Designing a minibinder against bacterial CyaY

The binder covers the exposed face of a beta sheet on CyaY, a bacterial iron-sulfur cluster assembly protein, along with neighbouring loops and a short helical turn. This surface mixes small nonpolar side chains with a tryptophan, a histidine and an arginine. The binder is a helical protein of 85 residues.

Target sequence: MDQHEFMQLADQCLARAAAWLEQLDPDEVDYLTGDGVLTMEFGDGSRFVLSRQSATSQIWLAASAAGLHYTYDAASRQWLDDKHGDQLFSRLNKLVADKLGHPVAQ

Starting binder sequence: MSEEERKEYEEKVTELMDEIEDEVVKLVVKPGVDEKALKLVEKMLSFIEKLKEKAEKMGPSKEFMAKLIALIDPIKLVRRILKSQ

The two are predicted to dock like this:
């Protein structure tokens, strides 16, 4: 994947995440975007981060005890975890729901 | 340097990168301001730059260098977050 294509797809990924977070209660989770980084902030002051990593053409998610790396799969048009093939937005939804203690919109 | 020596170095450093990344994630998620965290982040950056310099002398694989470079940005991000508190 060339870097122009990666940057376009990665920025679309971050914009999709932001649009999803905008549907949620900002008192429970708020977010900031800039320079290829999306930072989620929770009511207890803890954070999740979603970030593009140009050197590896991946999206990095920091949301628990380990960093997760997602690569775009053109055939499925999904960002997939490079270890287990889990979908980014499915994992992110579960992580935020677990953090908030209740289900959230998809 | 021999191919075997390069591979051993890359394997050792990959384990260290995984450990550093785990620590970086903890610093991202941890609530509030932490001055100990800023000192740790500066030590991580210095350490990674030294590893990068040594690796460049060995003719490292492209995949290894991409992973090492990719780790620098998350560490700098944590520093920026902690300084903005």

All structures here are computer models, and the effects on binding are predicted from those models rather than measured. Each design makes one change to the binder in the best design so far, and the change is carried forward only if it improves the prediction.

1. What happens when Glu21, in the binder's first helix, is changed to Asp? The change is predicted to be harmless, but brings no gain and is not kept. Glu21 forms hydrogen bonds with target Trp60 and His69. The shorter Asp holds on to Trp60 and lets go of His69, while nearby binder residues pick up contacts. Keeping a carboxylate beside these rings may be enough.

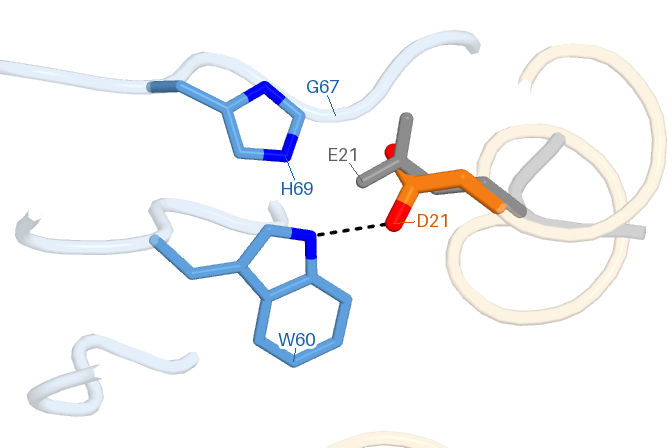
Glu21 to Asp near target Trp60, Gly67 and His69, with the old side chain in gray, the new one in orange and target residues in blue. Throughout, dashed lines are the polar contacts of just the one model drawn; only those that persist from model to model count as bonds in the text.

2. How does Pro31 to His, in the loop after the first helix, fare? Predicted binding is about the same. Pro31 lies against the target's Asp44, Gly45 and Ser46, whereas His touches only Gly45. The proline's rigid ring and wider footprint appear dispensable, though nothing is gained by replacing it.

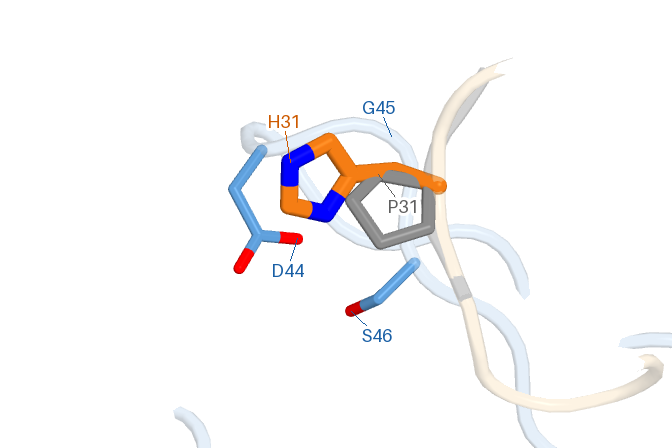
Pro31 to His beside target Asp44, Gly45 and Ser46.

3. What does Ile81 to Ala do in the third helix? It is predicted to be neutral. Ile81 rests on target Val49, while Ala only grazes target Arg47, and the backbone of binder Lys30 loses its hydrogen bond to that arginine. Removing so much hydrophobic side chain at no clear cost suggests that this position contributes little. The starting design remains the best so far.

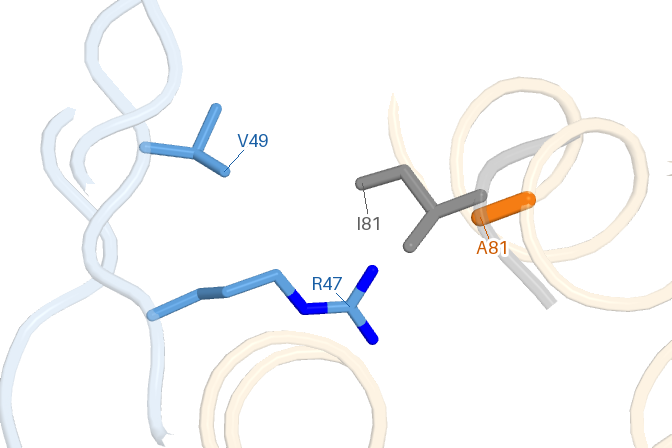
Ile81 to Ala with target Arg47 and Val49.

4. And Val28 to Lys, in the first helix? This design is a poorer predicted binder. Val28 sits against target Val49. Lys keeps that contact and reaches target Ala62, but binder Glu21 loses its hydrogen bond to target Trp60. A long, charged side chain is probably a poor match for a nonpolar patch that a compact valine covers neatly.

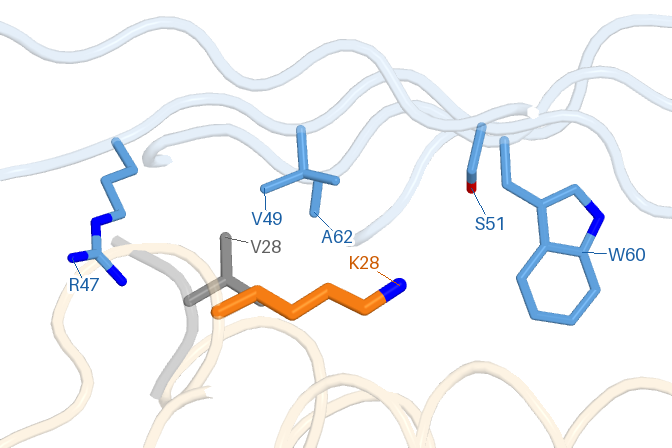
Val28 to Lys among target Arg47, Val49, Ser51, Trp60 and Ala62.

5. What comes of Val25 to Met, one helical turn earlier? The change is predicted to be very harmful. Val25 nestles against target Ala62 and Ala66. Met spreads over Trp60 and the whole target stretch from Ala62 to Gly67. Although it is hydrophobic too, it likely crowds a shallow site sized for valine. Touching more of the target does not necessarily mean fitting it better.

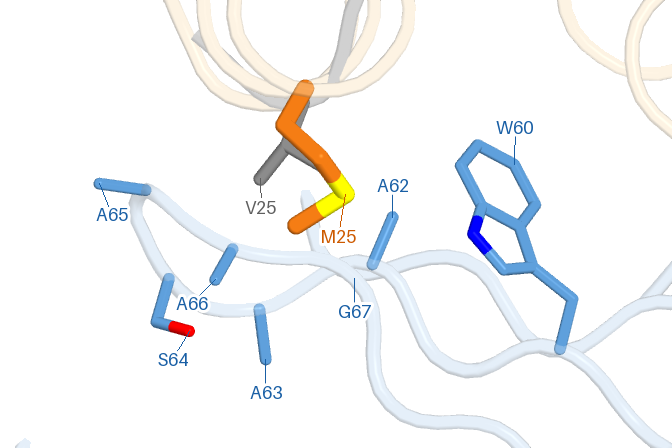
Val25 to Met against target Trp60 and the stretch from Ala62 to Gly67.

6. How does the first helix take Glu21 to Arg? Predicted binding gets worse. The glutamate's hydrogen bonds to target Trp60 and His69 disappear, and Arg finds no lasting partner. Binder Ile69 also comes away from target Ala55. A carboxylate can accept hydrogen bonds from the NH groups of those rings, whereas arginine's side chain is a donor, which plausibly accounts for the loss.

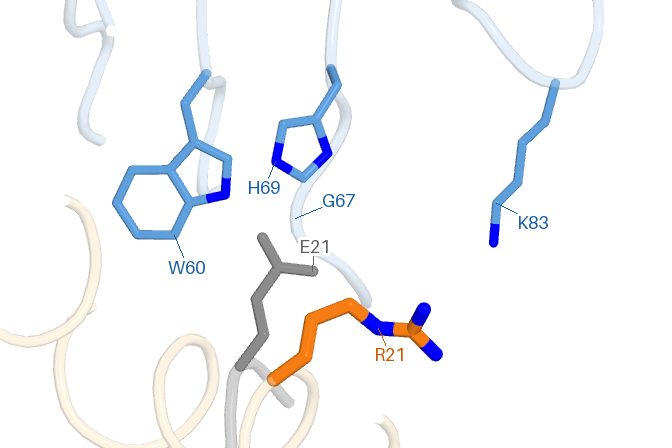
Glu21 to Arg near target Trp60, Gly67, His69 and Lys83.

7. What about Val29 to Thr, at the end of the first helix? It is predicted to be helpful, and this becomes the best design so far. Val29 forms a backbone-to-backbone hydrogen bond with target Arg47 and touches target Ala63. Thr preserves the bond and now leans on Arg47 and Ala62, while binder Leu77 gains contact with target Val49. Thr has nearly the shape of Val, with a hydroxyl in place of a methyl, and may sit more comfortably at this partly polar strand edge. No new side-chain hydrogen bond appears to account for the gain.

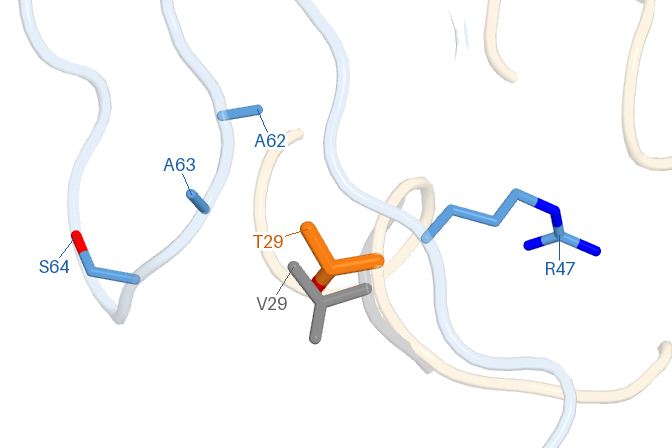
Val29 to Thr with target Arg47, Ala62, Ala63 and Ser64.

8. With Thr29 in place, what does Lys67 to Asp do in the third helix? The charge reversal is predicted to be harmless, and no more than that. Lys67 merely brushes target Thr56, and Asp stays clear of the target. Some contacts shift elsewhere, including loss of the one between binder Ile69 and target Ala55. The position seems too peripheral for its charge to matter.

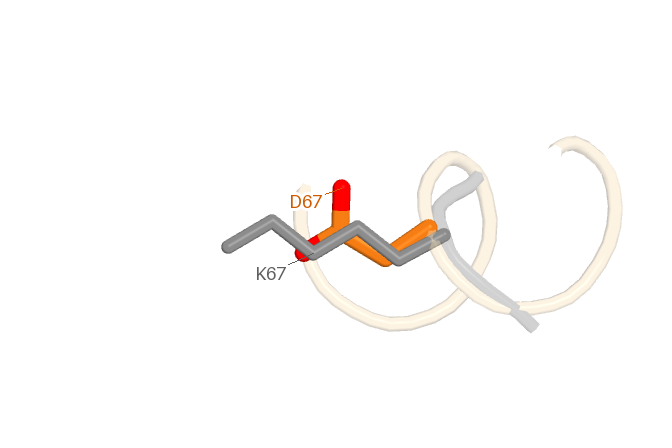
Lys67 to Asp, with the old binder laid onto the new pose and no target residue close enough to draw.

9. How does the loop respond to Pro31 to Glu? The design is neither a better nor a poorer predicted binder. In the best design so far, Pro31 touches target Gly45 and Ser46, and Glu retains only Gly45. Even an acid near the target's Asp44 carries no evident penalty, perhaps because the side chain can turn toward water.

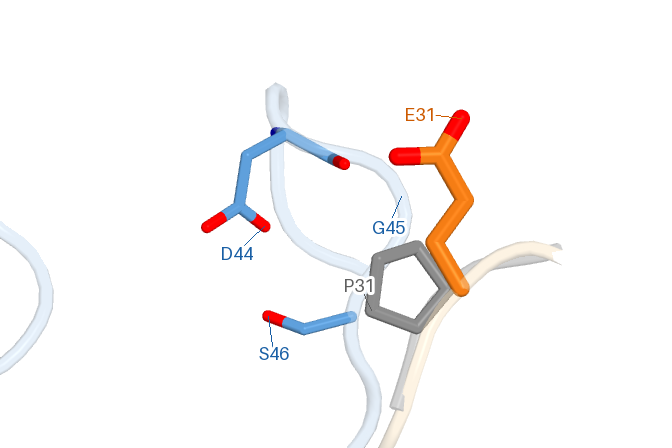
Pro31 to Glu beside target Asp44, Gly45 and Ser46.

10. What follows from Glu21 to Lys? This change is predicted to be harmful. Like Arg, Lys gives up the hydrogen bonds to target Trp60 and His69 and makes no persistent contact of its own. The third helix also loses contacts with target Ala55, Gln53 and Val49, and gains around the binder's loop do not compensate. Both basic residues thus point to a preference for an acid here.

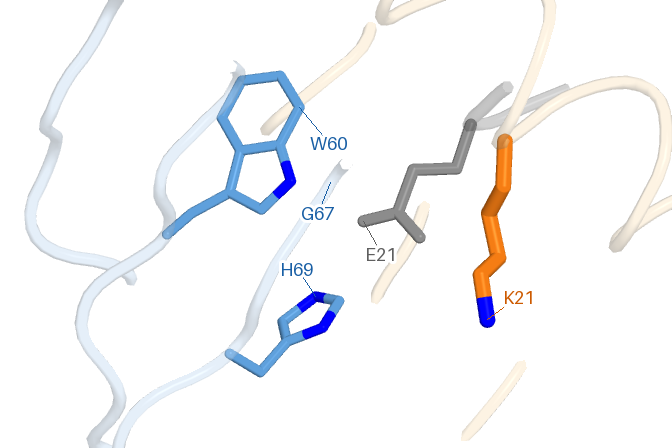
Glu21 to Lys near target Trp60, Gly67 and His69.

11. Where does Thr29 to Tyr lead? Predicted binding stays about level, so Thr remains. Tyr keeps the backbone bond to target Arg47 but trades the threonine's packing against Arg47 and Ala62 for target Ser46, Phe48, Ser64 and Lys99, adding a hydrogen bond to Lys99. Meanwhile, binder Val28 and Lys30 lose their backbone bonds to Arg47. There seems to be room for a ring here, with the gains and losses perhaps cancelling.

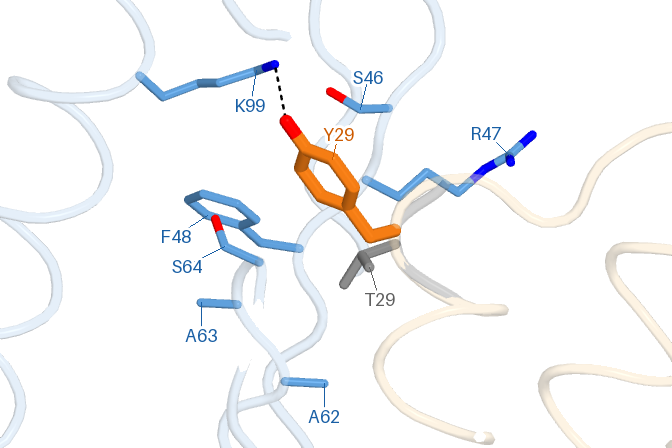
Thr29 to Tyr among target Ser46, Arg47, Phe48, Ala62, Ala63, Ser64 and Lys99.

12. What is the effect of Arg80 to Gln in the third helix? It is predicted to make no real difference. Neither side chain holds a consistent contact with the target, and the rest of the interface is unchanged. Target Asp35 is in the neighbourhood, but the arginine forms no lasting salt bridge with it, so there is probably little to lose.

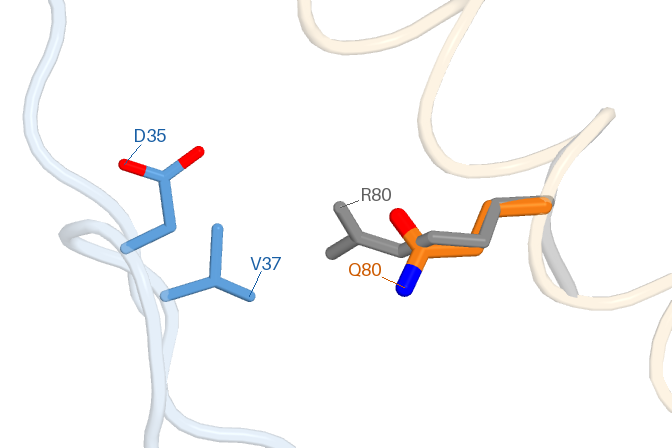
Arg80 to Gln near target Asp35 and Val37.

13. How does Glu21 to Tyr turn out? The result is a poorer predicted binder. Like Glu, Tyr forms hydrogen bonds with target Trp60 and His69. It also lies against both rings and Gly67, and bonds to the Gly67 backbone. However, binder Val24 loses target Trp60, binder Val25 loses target Ala62, and binder Ile69 loses target Ala55. The bulky ring may displace its neighbours, or the missing negative charge may matter. Hydrogen bonds alone do not seem sufficient.

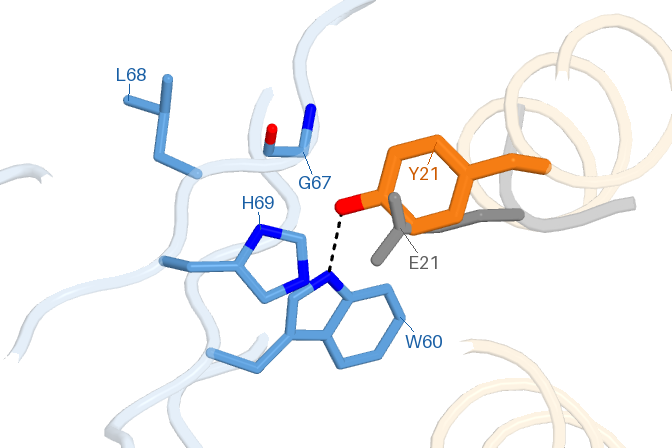
Glu21 to Tyr with target Trp60, Gly67, Leu68 and His69.

14. What does Pro31 to Asn bring? The change is predicted to be neutral. Asn keeps the proline's contact with target Gly45, drops Ser46, and adds a hydrogen bond to the backbone of target Asp44. An exposed bond like this competes with water and may be worth little. With His, Glu and Asn all tolerated, the position looks permissive, and Pro stays.

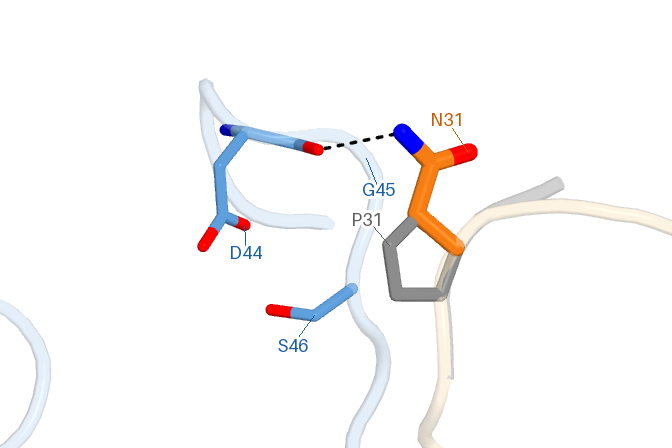
Pro31 to Asn beside target Asp44, Gly45 and Ser46.

15. And what of Val28 to Tyr? It is predicted to harm binding. Tyr retains the valine's backbone bond to target Arg47 and its contact with Val49, and extends over Arg47 and Phe48. Yet binder Thr29 leaves target Ala62, binder Val24 leaves target Trp60, and the backbone of binder Ala70 loses its bond to target Gln53. Taken with Lys, this suggests that larger side chains disturb the fit here, whether charged or aromatic.

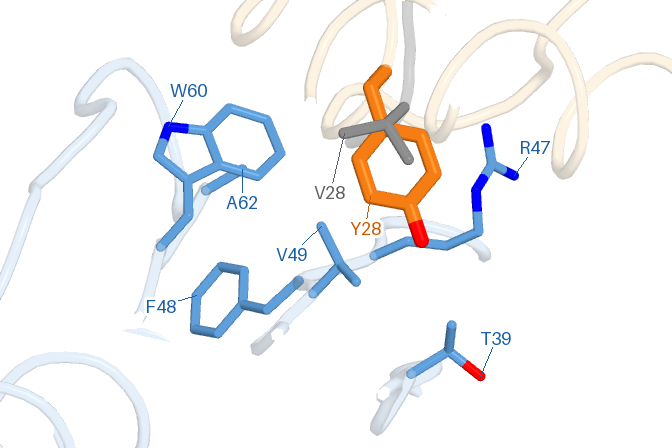
Val28 to Tyr among target Thr39, Arg47, Phe48, Val49, Trp60 and Ala62.

16. How does the binder's Ala66 to Thr, in the third helix, compare? Predicted binding is essentially unchanged. Ala only skims target Ala55 and Thr56, and Thr skims Thr56 alone. Contacts elsewhere shuffle much as they do with Lys67 to Asp. This edge of the interface apparently has space for a slightly larger side chain, without rewarding it.

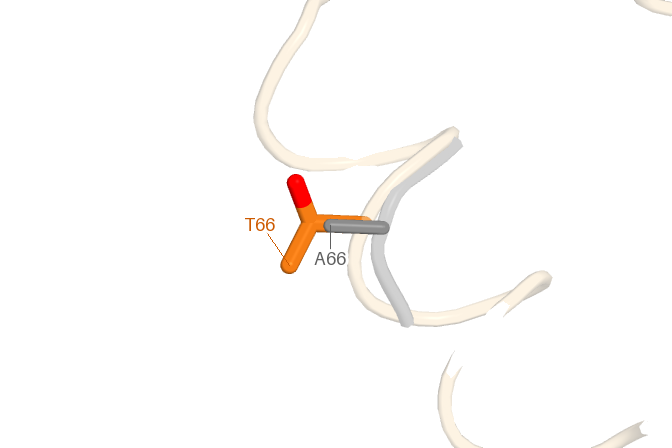
Binder Ala66 to Thr, with the old binder laid onto the new pose and no target residue near enough to show.

17. What happens with Ile81 to Leu? The change is predicted to be harmless, with no advantage. In the best design so far, Ile81 lies against target Arg47, and Leu makes only glancing contact with it. As with Ala, loosening the packing costs nothing evident, so the exact shape of this side chain appears unimportant.

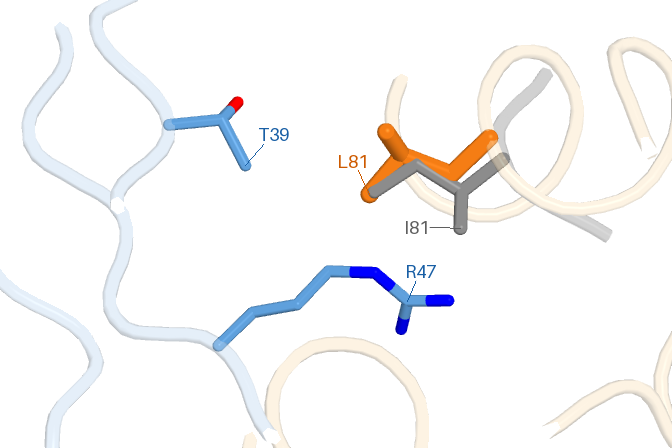
Ile81 to Leu near target Thr39 and Arg47.

18. What does Pro74 to Tyr do, within the third helix? This design is a better predicted binder, and the change is kept. Pro74 touches target Trp60, while Tyr lies against both Trp60 and Gln53. Binder Ala70 trades its backbone bond to Gln53 for contact with Trp60, and binder Val25 and Thr29 gain target Ala65 and Ala63, respectively. Binder Val24 leaves Trp60 and binder Glu21 loses its bond to it, but the balance is favorable. The aromatic ring probably covers this surface better, and removing a proline may also relieve strain in the helix.

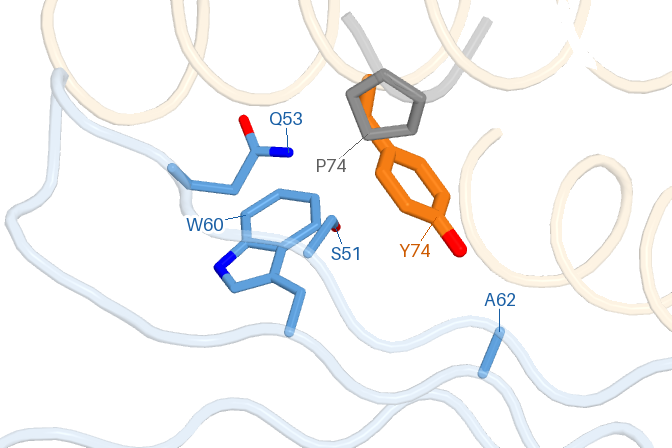
Pro74 to Tyr with target Ser51, Gln53, Trp60 and Ala62.

The best design overall combines Val29 to Thr with Pro74 to Tyr. It is a far better predicted binder than the starting design, and its interface is modelled with confidence.

Final binder sequence: MSEEERKEYEEKVTELMDEIEDEVVKLVTKPGVDEKALKLVEKMLSFIEKLKEKAEKMGPSKEFMAKLIALIDYIKLVRRILKSQ

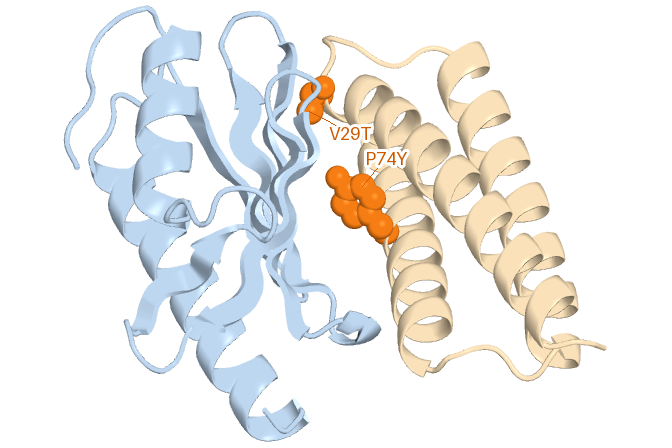
The whole final complex, with the target in pale blue, the binder in pale orange and the side chains that differ from the start as orange spheres.

What does this target want from a binder? The predictions favor compact hydrophobic residues at binder positions 25 and 28, where valines fit against target Ala62, Ala65, Ala66 and Val49. They favor an acid at binder position 21, either Glu or Asp, near target Trp60 and His69. At position 29 they prefer Thr to Val, with Tyr about as good as Thr, and in each case the backbone pairs with target Arg47. At position 74 they prefer Tyr to Pro, laid against target Trp60 and Gln53.

Binder Ile69, Leu77 and Gln85 also contact the target, at Ala55, Val37 and Arg47 respectively, but their own side chains remain untested. Binder positions 31, 66, 67, 80 and 81 tolerate the changes tried without any predicted benefit. The predictions argue against Arg, Lys or Tyr at position 21, against Lys or Tyr at position 28, and most strongly against Met at position 25. On this surface, a side chain that reaches more target residues seems to help only where there is room for it.